# Designing a minibinder for a Methylibium methyltransferase domain

The target is a methyltransferase domain-containing protein from Methylibium sp.

Target sequence: MVAALKGLGLKDRAMHPYDHFWDLRLGISTFGYHPAVGMADHPNFRVHYTPVPYSILFRILSHIGLAANDVFVDLGCGLGRTVFSAAWLGAKRAIGVEIEGSLVEQADRNRAKDRWRDRNVEFVCQSAESYAHAETTVIFMFHPFGEGTMTSVIRGLDQTLAQKPRRLRIAYLNPVHSRVLDASEQLVRIDHWPAQRHILSRNSRYDVGFWAAGGNADLAGVSHFSAAI

Starting binder: DEREEYREILREYVEDFFENFGDDYEDDDDFGDEDLEDFLRFREDFFDLLDDDPDLLIEIVRRYAKYPHLREFARDLLVLLEVLRDIDR

The predicted pose of the binder on its target:
Amino acid sequence: MVAALKGLGLKDRAMHPYDHFWDLRLGISTFGYHPAVGMADHPNFRVHYTPVPYSILFRILSHIGLAANDVFVDLGCGLGRTVFSAAWLGAKRAIGVEIEGSLVEQADRNRAKDRWRDRNVEFVCQSAESYAHAETTVIFMFHPFGEGTMTSVIRGLDQTLAQKPRRLRIAYLNPVHSRVLDASEQLVRIDHWPAQRHILSRNSRYDVGFWAAGGNADLAGVSHFSAAI
Amino acid sequence: DEREEYREILREYVEDFFENFGDDYEDDDDFGDEDLEDFLRFREDFFDLLDDDPDLLIEIVRRYAKYPHLREFARDLLVLLEVLRDIDR
Repeated sequence: MVAALKGLGLKDRAMHPYDHFWDLRLGISTFGYHPAVGMADHPNFRVHYTPVPYSILFRILSHIGLAANDVFVDLGCGLGRTVFSAAWLGAKRAIGVEIEGSLVEQADRNRAKDRWRDRNVEFVCQSAESYAHAETTVIFMFHPFGEGTMTSVIRGLDQTLAQKPRRLRIAYLNPVHSRVLDASEQLVRIDHWPAQRHILSRNSRYDVGFWAAGGNADLAGVSHFSAAI
Repeated sequence: DEREEYREILREYVEDFFENFGDDYEDDDDFGDEDLEDFLRFREDFFDLLDDDPDLLIEIVRRYAKYPHLREFARDLLVLLEVLRDIDR
């Protein structure tokens, strides 16, 4: 059954026209078939890797207030759709962290194109828990890893925020391990978007959770609807 | 050329939306039968307006953003239309 479904399903997964438009506009290719590797806590994801739709991505980045002074990091970036989008929207730096070497190689092929070669976009092939967040101000995650890795990532992040307090925001799409973030002494949940499976909405098939660095007045002034686009 | 490729993708986007449109207008008290007739005419006129009067097209799309069931479509469409105008420069 699985082999027959894989053979039939591969050609039926055409990219939505909105995403096709934006890949063309950005001059990148972020759609394709890949083994779902690097998800040790999710053995059912061994067939395909689907990036976040551009429509919900732009809404998320607008809501979190992505701006020119932000250092953006996507933990589990795949082919880099979010990283290129953050850079296009004007982030100071945009970094993709991805453990799967073949995905990093494909993301780097996108980055090597003339449009991107001299931009502040970079991809790092390593585990998310190994990445030092010394200057990070925005983190994006789309269900990237299991609870153990999430605990290590958030613990390391809490240490950097305690040593160098700063404005930081996290957007977590499909936030199955949100309790790890809720338990942080440095982070406060600032918003939640419920999943929408309405036929006219292509934005979110998953919940989105939002957190910010806690314990300062900046959290009291956070807008739920920021229009950065 | 590149503009024609964007135009064809835009056509697929608009047609995909309208293929799924239908049931939701009955849940919006502010979107009546006359509004539906206008919206269906907008579908037929879209590409003529894009060619002939893109500023009017954008104004019309902004009006549809006020309806909750069309807001997402209208906002995404405005972004695509602005990108197309930038390409023409």

Every structure and outcome here is a model's prediction, plausible but untested by experiment.

## Acidic side chains on helices 4 and 1

Does R75D favour binding or disfavour it?

Prediction: It favours it. The binder's Arg75, on helix 4, has no consistent target contact, while Asp75 just grazes the target's Arg59. Trading a positive charge for a negative one probably suits that neighbour. This variant becomes the baseline.

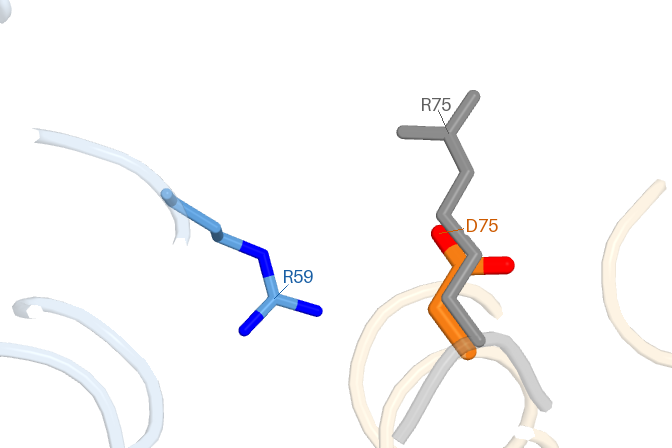
R75D near the target's Arg59, with the old side chain gray, the new one orange and target residues blue. Only one of the repeated predictions is pictured each time, with dashes for its possible hydrogen bonds; the text follows the consensus of the predictions, so the two can differ.

If only improved binding counts, does E12D qualify?

Prediction: It doesn't; binding falls sharply. Glu12, on binder helix 1, rests against the target's Pro17, and with aspartate the model finds no reliable binding position. The charge is the same, which suggests that reach matters. The baseline stays.

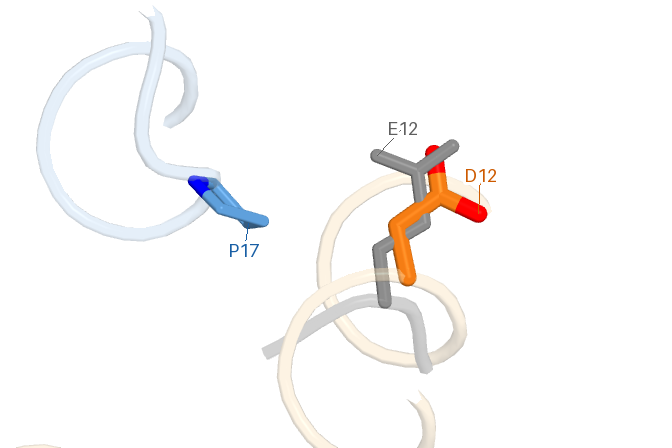
E12D beside the target's Pro17.

How would D86E change the binder's engagement with the target?

Prediction: It weakens engagement greatly. Asp86, on binder helix 4, has no lasting target contact, yet lengthening it by one carbon leaves the docking uncertain. The contacts don't explain this.

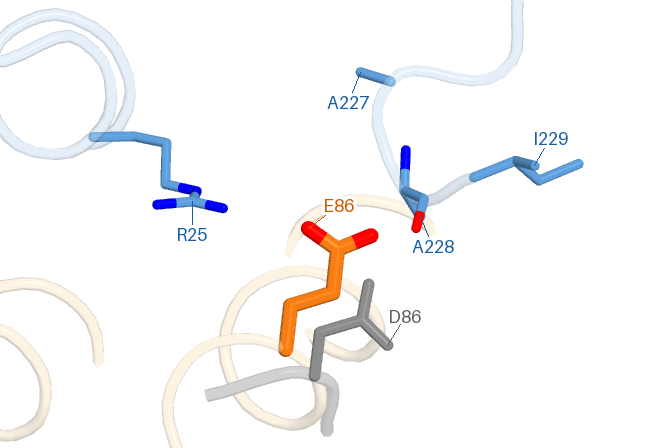
D86E overlaid on the earlier pose, with the target's Arg25, Ala227, Ala228 and Ile229.

## Around the target's Leu200, Pro17 and Phe21

If I introduce F17H, does binding go down?

Prediction: Yes, it drops steeply. Phe17, on binder helix 1, lies against the target's Leu200, while the histidine variant has no dependable pose. A smaller, more polar ring is probably a poor partner for leucine.

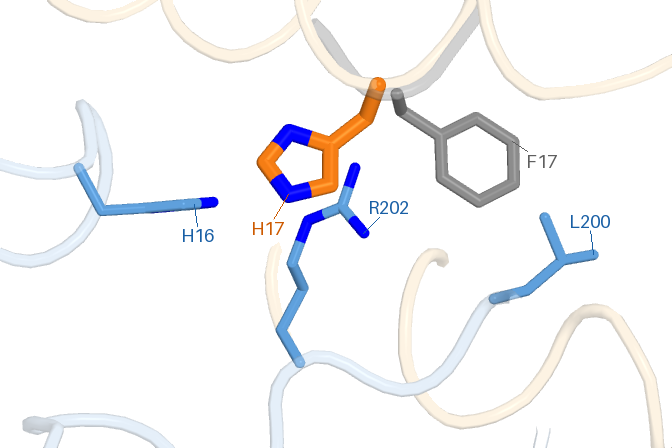
F17H overlaid on the earlier pose, with the target's His16, Leu200 and Arg202.

Does I9K leave the target bound more firmly than the baseline does?

Prediction: No, far less firmly. Ile9, on binder helix 1, nestles among the target's Pro17, His20 and Phe21. With lysine, the model cannot place the binder convincingly, likely because a charge is costly to bury among those rings.

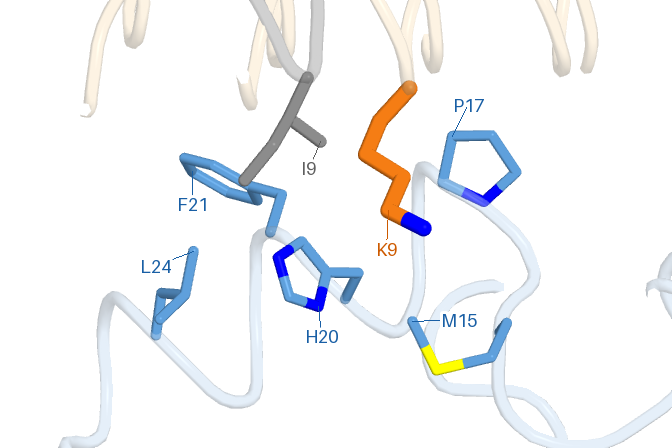
I9K with the target's Met15, Pro17, His20, Phe21 and Leu24.

Is binding stronger or weaker with L80P and L84E together?

Prediction: Much weaker. On binder helix 4, Leu80 contacts the target's Tyr18, Phe21 and Trp22, and Leu84 brushes its Phe21. No clear pose survives. Proline may disturb the helix, and glutamate brings charge to an oily surface, but their effects can't be separated here.

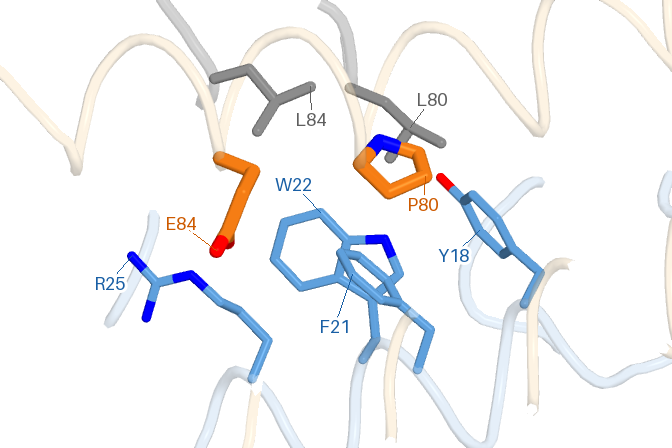
L80P and L84E with the target's Tyr18, Phe21, Trp22 and Arg25.

Does Y6F help binding or hurt it?

Prediction: It hurts it badly. Tyr6, on binder helix 1, sits against the target's Phe21, Leu24 and Arg25, and removing its hydroxyl leaves the pose unresolved. In the starting design Tyr6 also hydrogen-bonds to the backbone of Arg25. That bond isn't seen in the baseline, so its role is only a possibility.

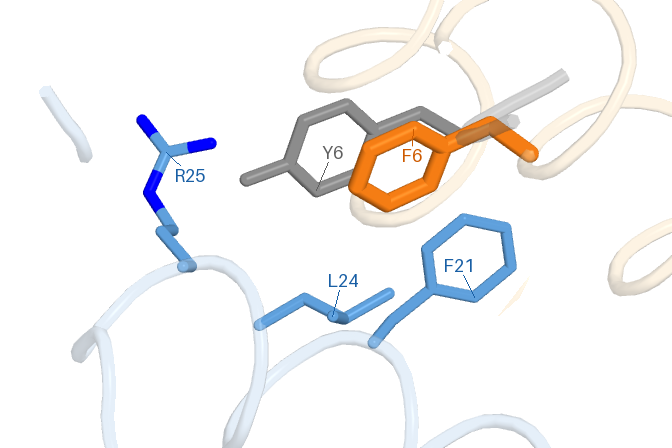
Y6F with the target's Phe21, Leu24 and Arg25.

Would E5L make a shortlist of variants that improve binding?

Prediction: It wouldn't; binding goes far down. Glu5, on binder helix 1, leans on the target's Leu24. Leucine looks like a natural partner, but the variant has no trustworthy pose, and the contacts offer no reason why.

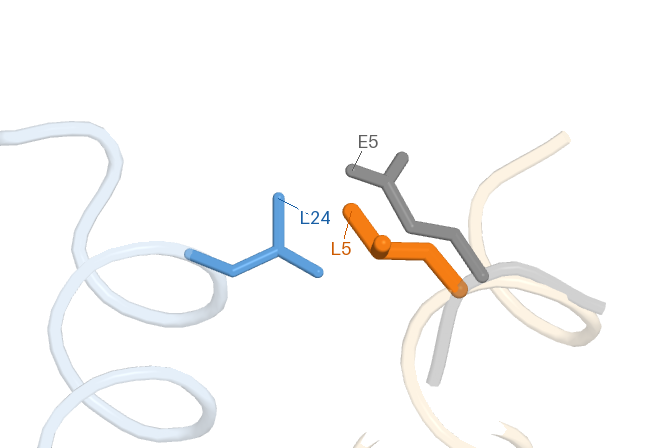
E5L overlaid on the earlier pose, beside the target's Leu24.

What do Y25F and E82P together do to engagement?

Prediction: They weaken it severely. The binder's Tyr25, in a loop, touches the target's Leu200, while Glu82, on helix 4, has no regular contact. The model no longer settles on a complex. A proline in the helix is a plausible cause, though the lost hydroxyl could also matter.

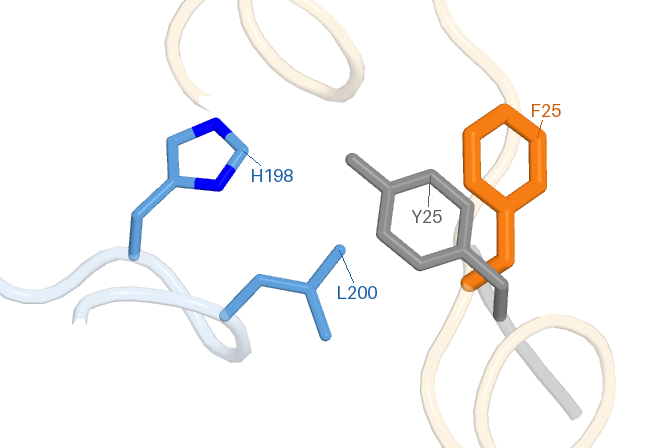
Y25F with the target's His198 and Leu200.

If I make E12V, does binding drop?

Prediction: Yes, a long way. The contact between the binder's Glu12 and the target's Pro17 again gives way to uncertain docking. Valine and aspartate differ in charge but are both shorter than glutamate, which fits a need for length.

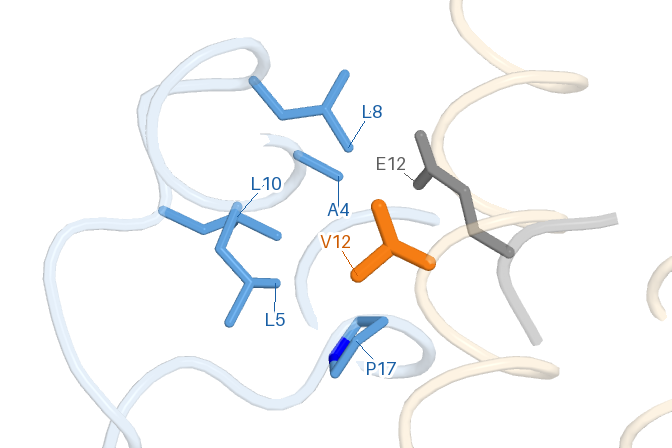
E12V with the target's Ala4, Leu5, Leu8, Leu10 and Pro17.

Is the target held more firmly with Y6W?

Prediction: No, much less firmly. Tryptophan yields no credible pose where the binder's Tyr6 meets the target's Phe21, Leu24 and Arg25. Together with Y6F, this suggests the site needs tyrosine's particular shape and hydroxyl.

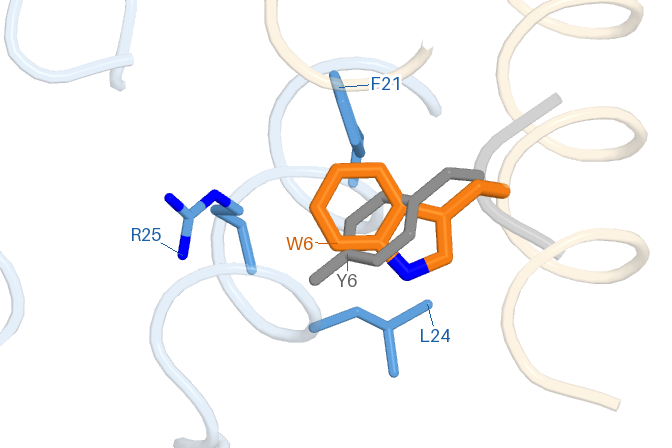
Y6W with the target's Phe21, Leu24 and Arg25.

## The target's aromatic patch and the binder's loop

Which word fits binding with D16W and V79F together: stronger or weaker?

Prediction: Stronger. On binder helix 1, Trp16 packs against the target's His16, replacing the hydrogen bond from Asp16. On helix 4, Val79 reaches only the target's Trp22, whereas Phe79 also meets Phe58, Trp88 and Phe225. The binder's Val83 gains contact with Trp88 too.

Filling this aromatic pocket is an attractive explanation, but neither replacement is tested alone. Both join the baseline.

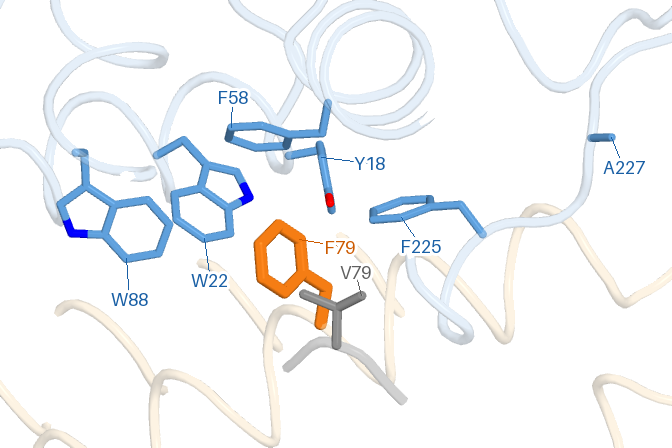
V79F with the target's Tyr18, Trp22, Phe58, Trp88, Phe225 and Ala227.

Does D24Y work for binding or against it?

Prediction: Against it. The binder's loop residue Asp24 has no stable contact in the baseline, while Tyr24 reaches the target's Ile199 and Leu200. Elsewhere, binder Val83 loses target Trp88, and binder Leu84 loses target Phe21. Whether those losses cause the decline is unclear, and the baseline keeps Asp24.

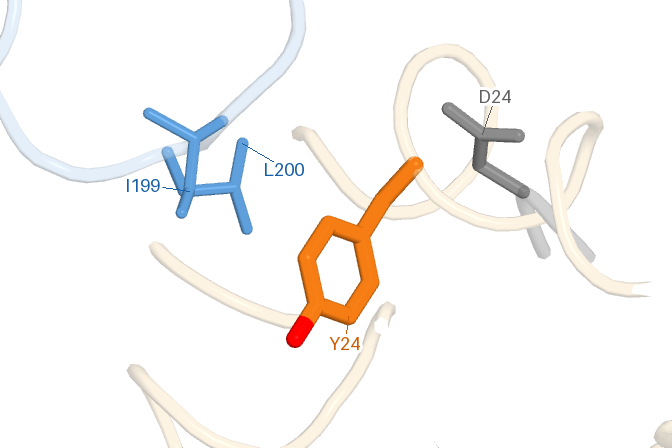
D24Y with the target's Ile199 and Leu200, the old binder overlaid on the new pose.

Do F17Y and L80F together qualify as an improvement?

Prediction: They don't; binding falls heavily. In the baseline, binder Phe17 only skims the target's Leu200, and binder Leu80 fits against its Tyr18, Phe21 and Trp22. The variant cannot be docked with confidence. Added polarity at 17 or a rigid, bulky ring at 80 could be responsible.

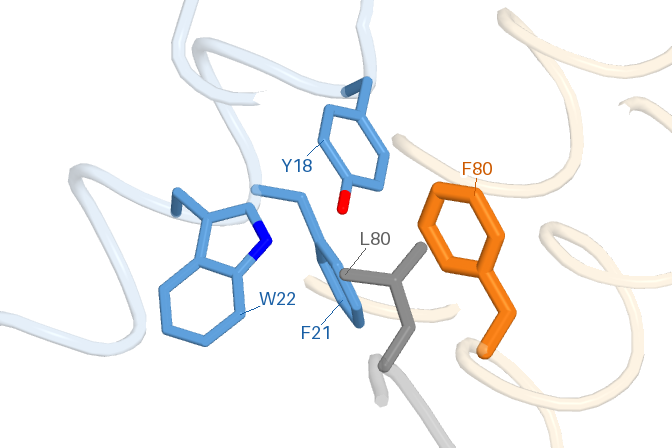
L80F with the target's Tyr18, Phe21 and Trp22.

How would L80M change engagement?

Prediction: It strengthens engagement. The binder's Met80 keeps the target's Tyr18 and Phe21 but releases Trp22, and the pose shifts. Binder Val83 and Leu84 lose the same contacts as with D24Y, so contacts alone don't explain the gain. Flexible methionine may let the helix seat more comfortably. It enters the baseline.

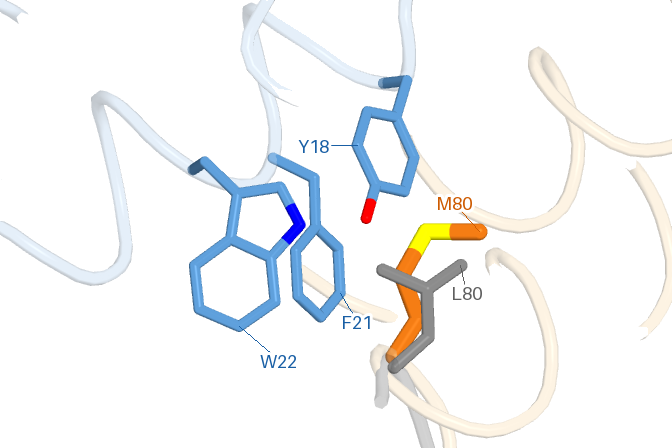
L80M with the target's Tyr18, Phe21 and Trp22.

If I combine D24Y with M80P, does binding go down?

Prediction: Yes, it drops sharply. Binder Tyr24 reaches the target's Leu200, and Pro80 touches its Tyr18, Phe21 and Trp22. Binder Asp76 gains a hydrogen bond involving the backbone with target Tyr18, but loses one to Ser55. Proline may strain helix 4, though D24Y is already unfavourable alone on an earlier baseline.

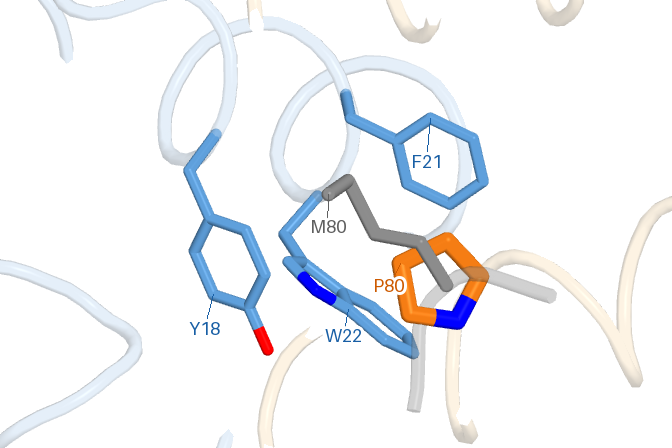
M80P with the target's Tyr18, Phe21 and Trp22.

## The whole interface

The best design carries D16W, R75D, V79F and L80M. It is predicted to bind far better than the starting binder, and its interface is modelled with confidence.

Final binder: DEREEYREILREYVEWFFENFGDDYEDDDDFGDEDLEDFLRFREDFFDLLDDDPDLLIEIVRRYAKYPHLREFADDLLFMLEVLRDIDR

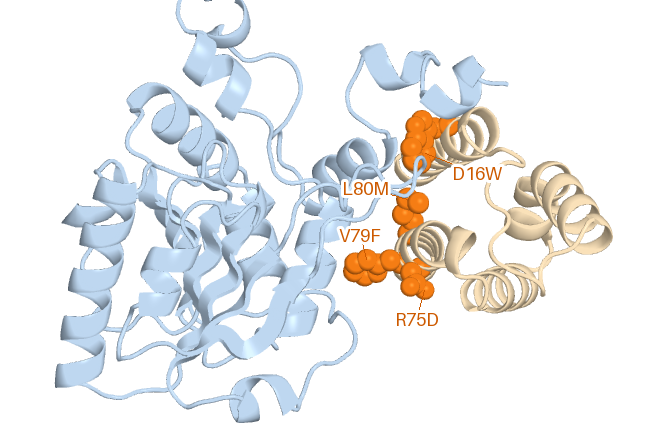
The final complex, with the target pale blue, the binder pale orange and side chains that differ from the start as orange spheres.

On binder helix 1, the predictions favour Tyr6 and Ile9 against the target's Phe21, with Tyr6 hydrogen-bonding to the backbone of target Arg25. They also favour glutamates at 5 and 12, and Phe17 against target Leu200. Binder Tyr13, never varied, covers the target's His16, Pro17 and Tyr18.

On helix 4, they favour nonpolar side chains facing the target's aromatics: Phe79 in the pocket by Trp22, flexible Met80 against Tyr18 and Phe21, and Val83 alongside. The support for Phe79 is shared with Trp16, which lies against target His16.

Acidic residues suit the nearby polar patch. Aspartate is preferred to arginine at binder position 75, Asp76 bonds to the target's Ser55 and forms a salt bridge with its Arg59, and Glu72 hydrogen-bonds to its Ser201.

The predictions argue against lysine at binder position 9, shorter side chains at 12, histidine at 17, other aromatics at 6, tyrosine at 24 and even the modest D86E. Proline in helix 4 also looks best avoided, although it only ever appears alongside another replacement.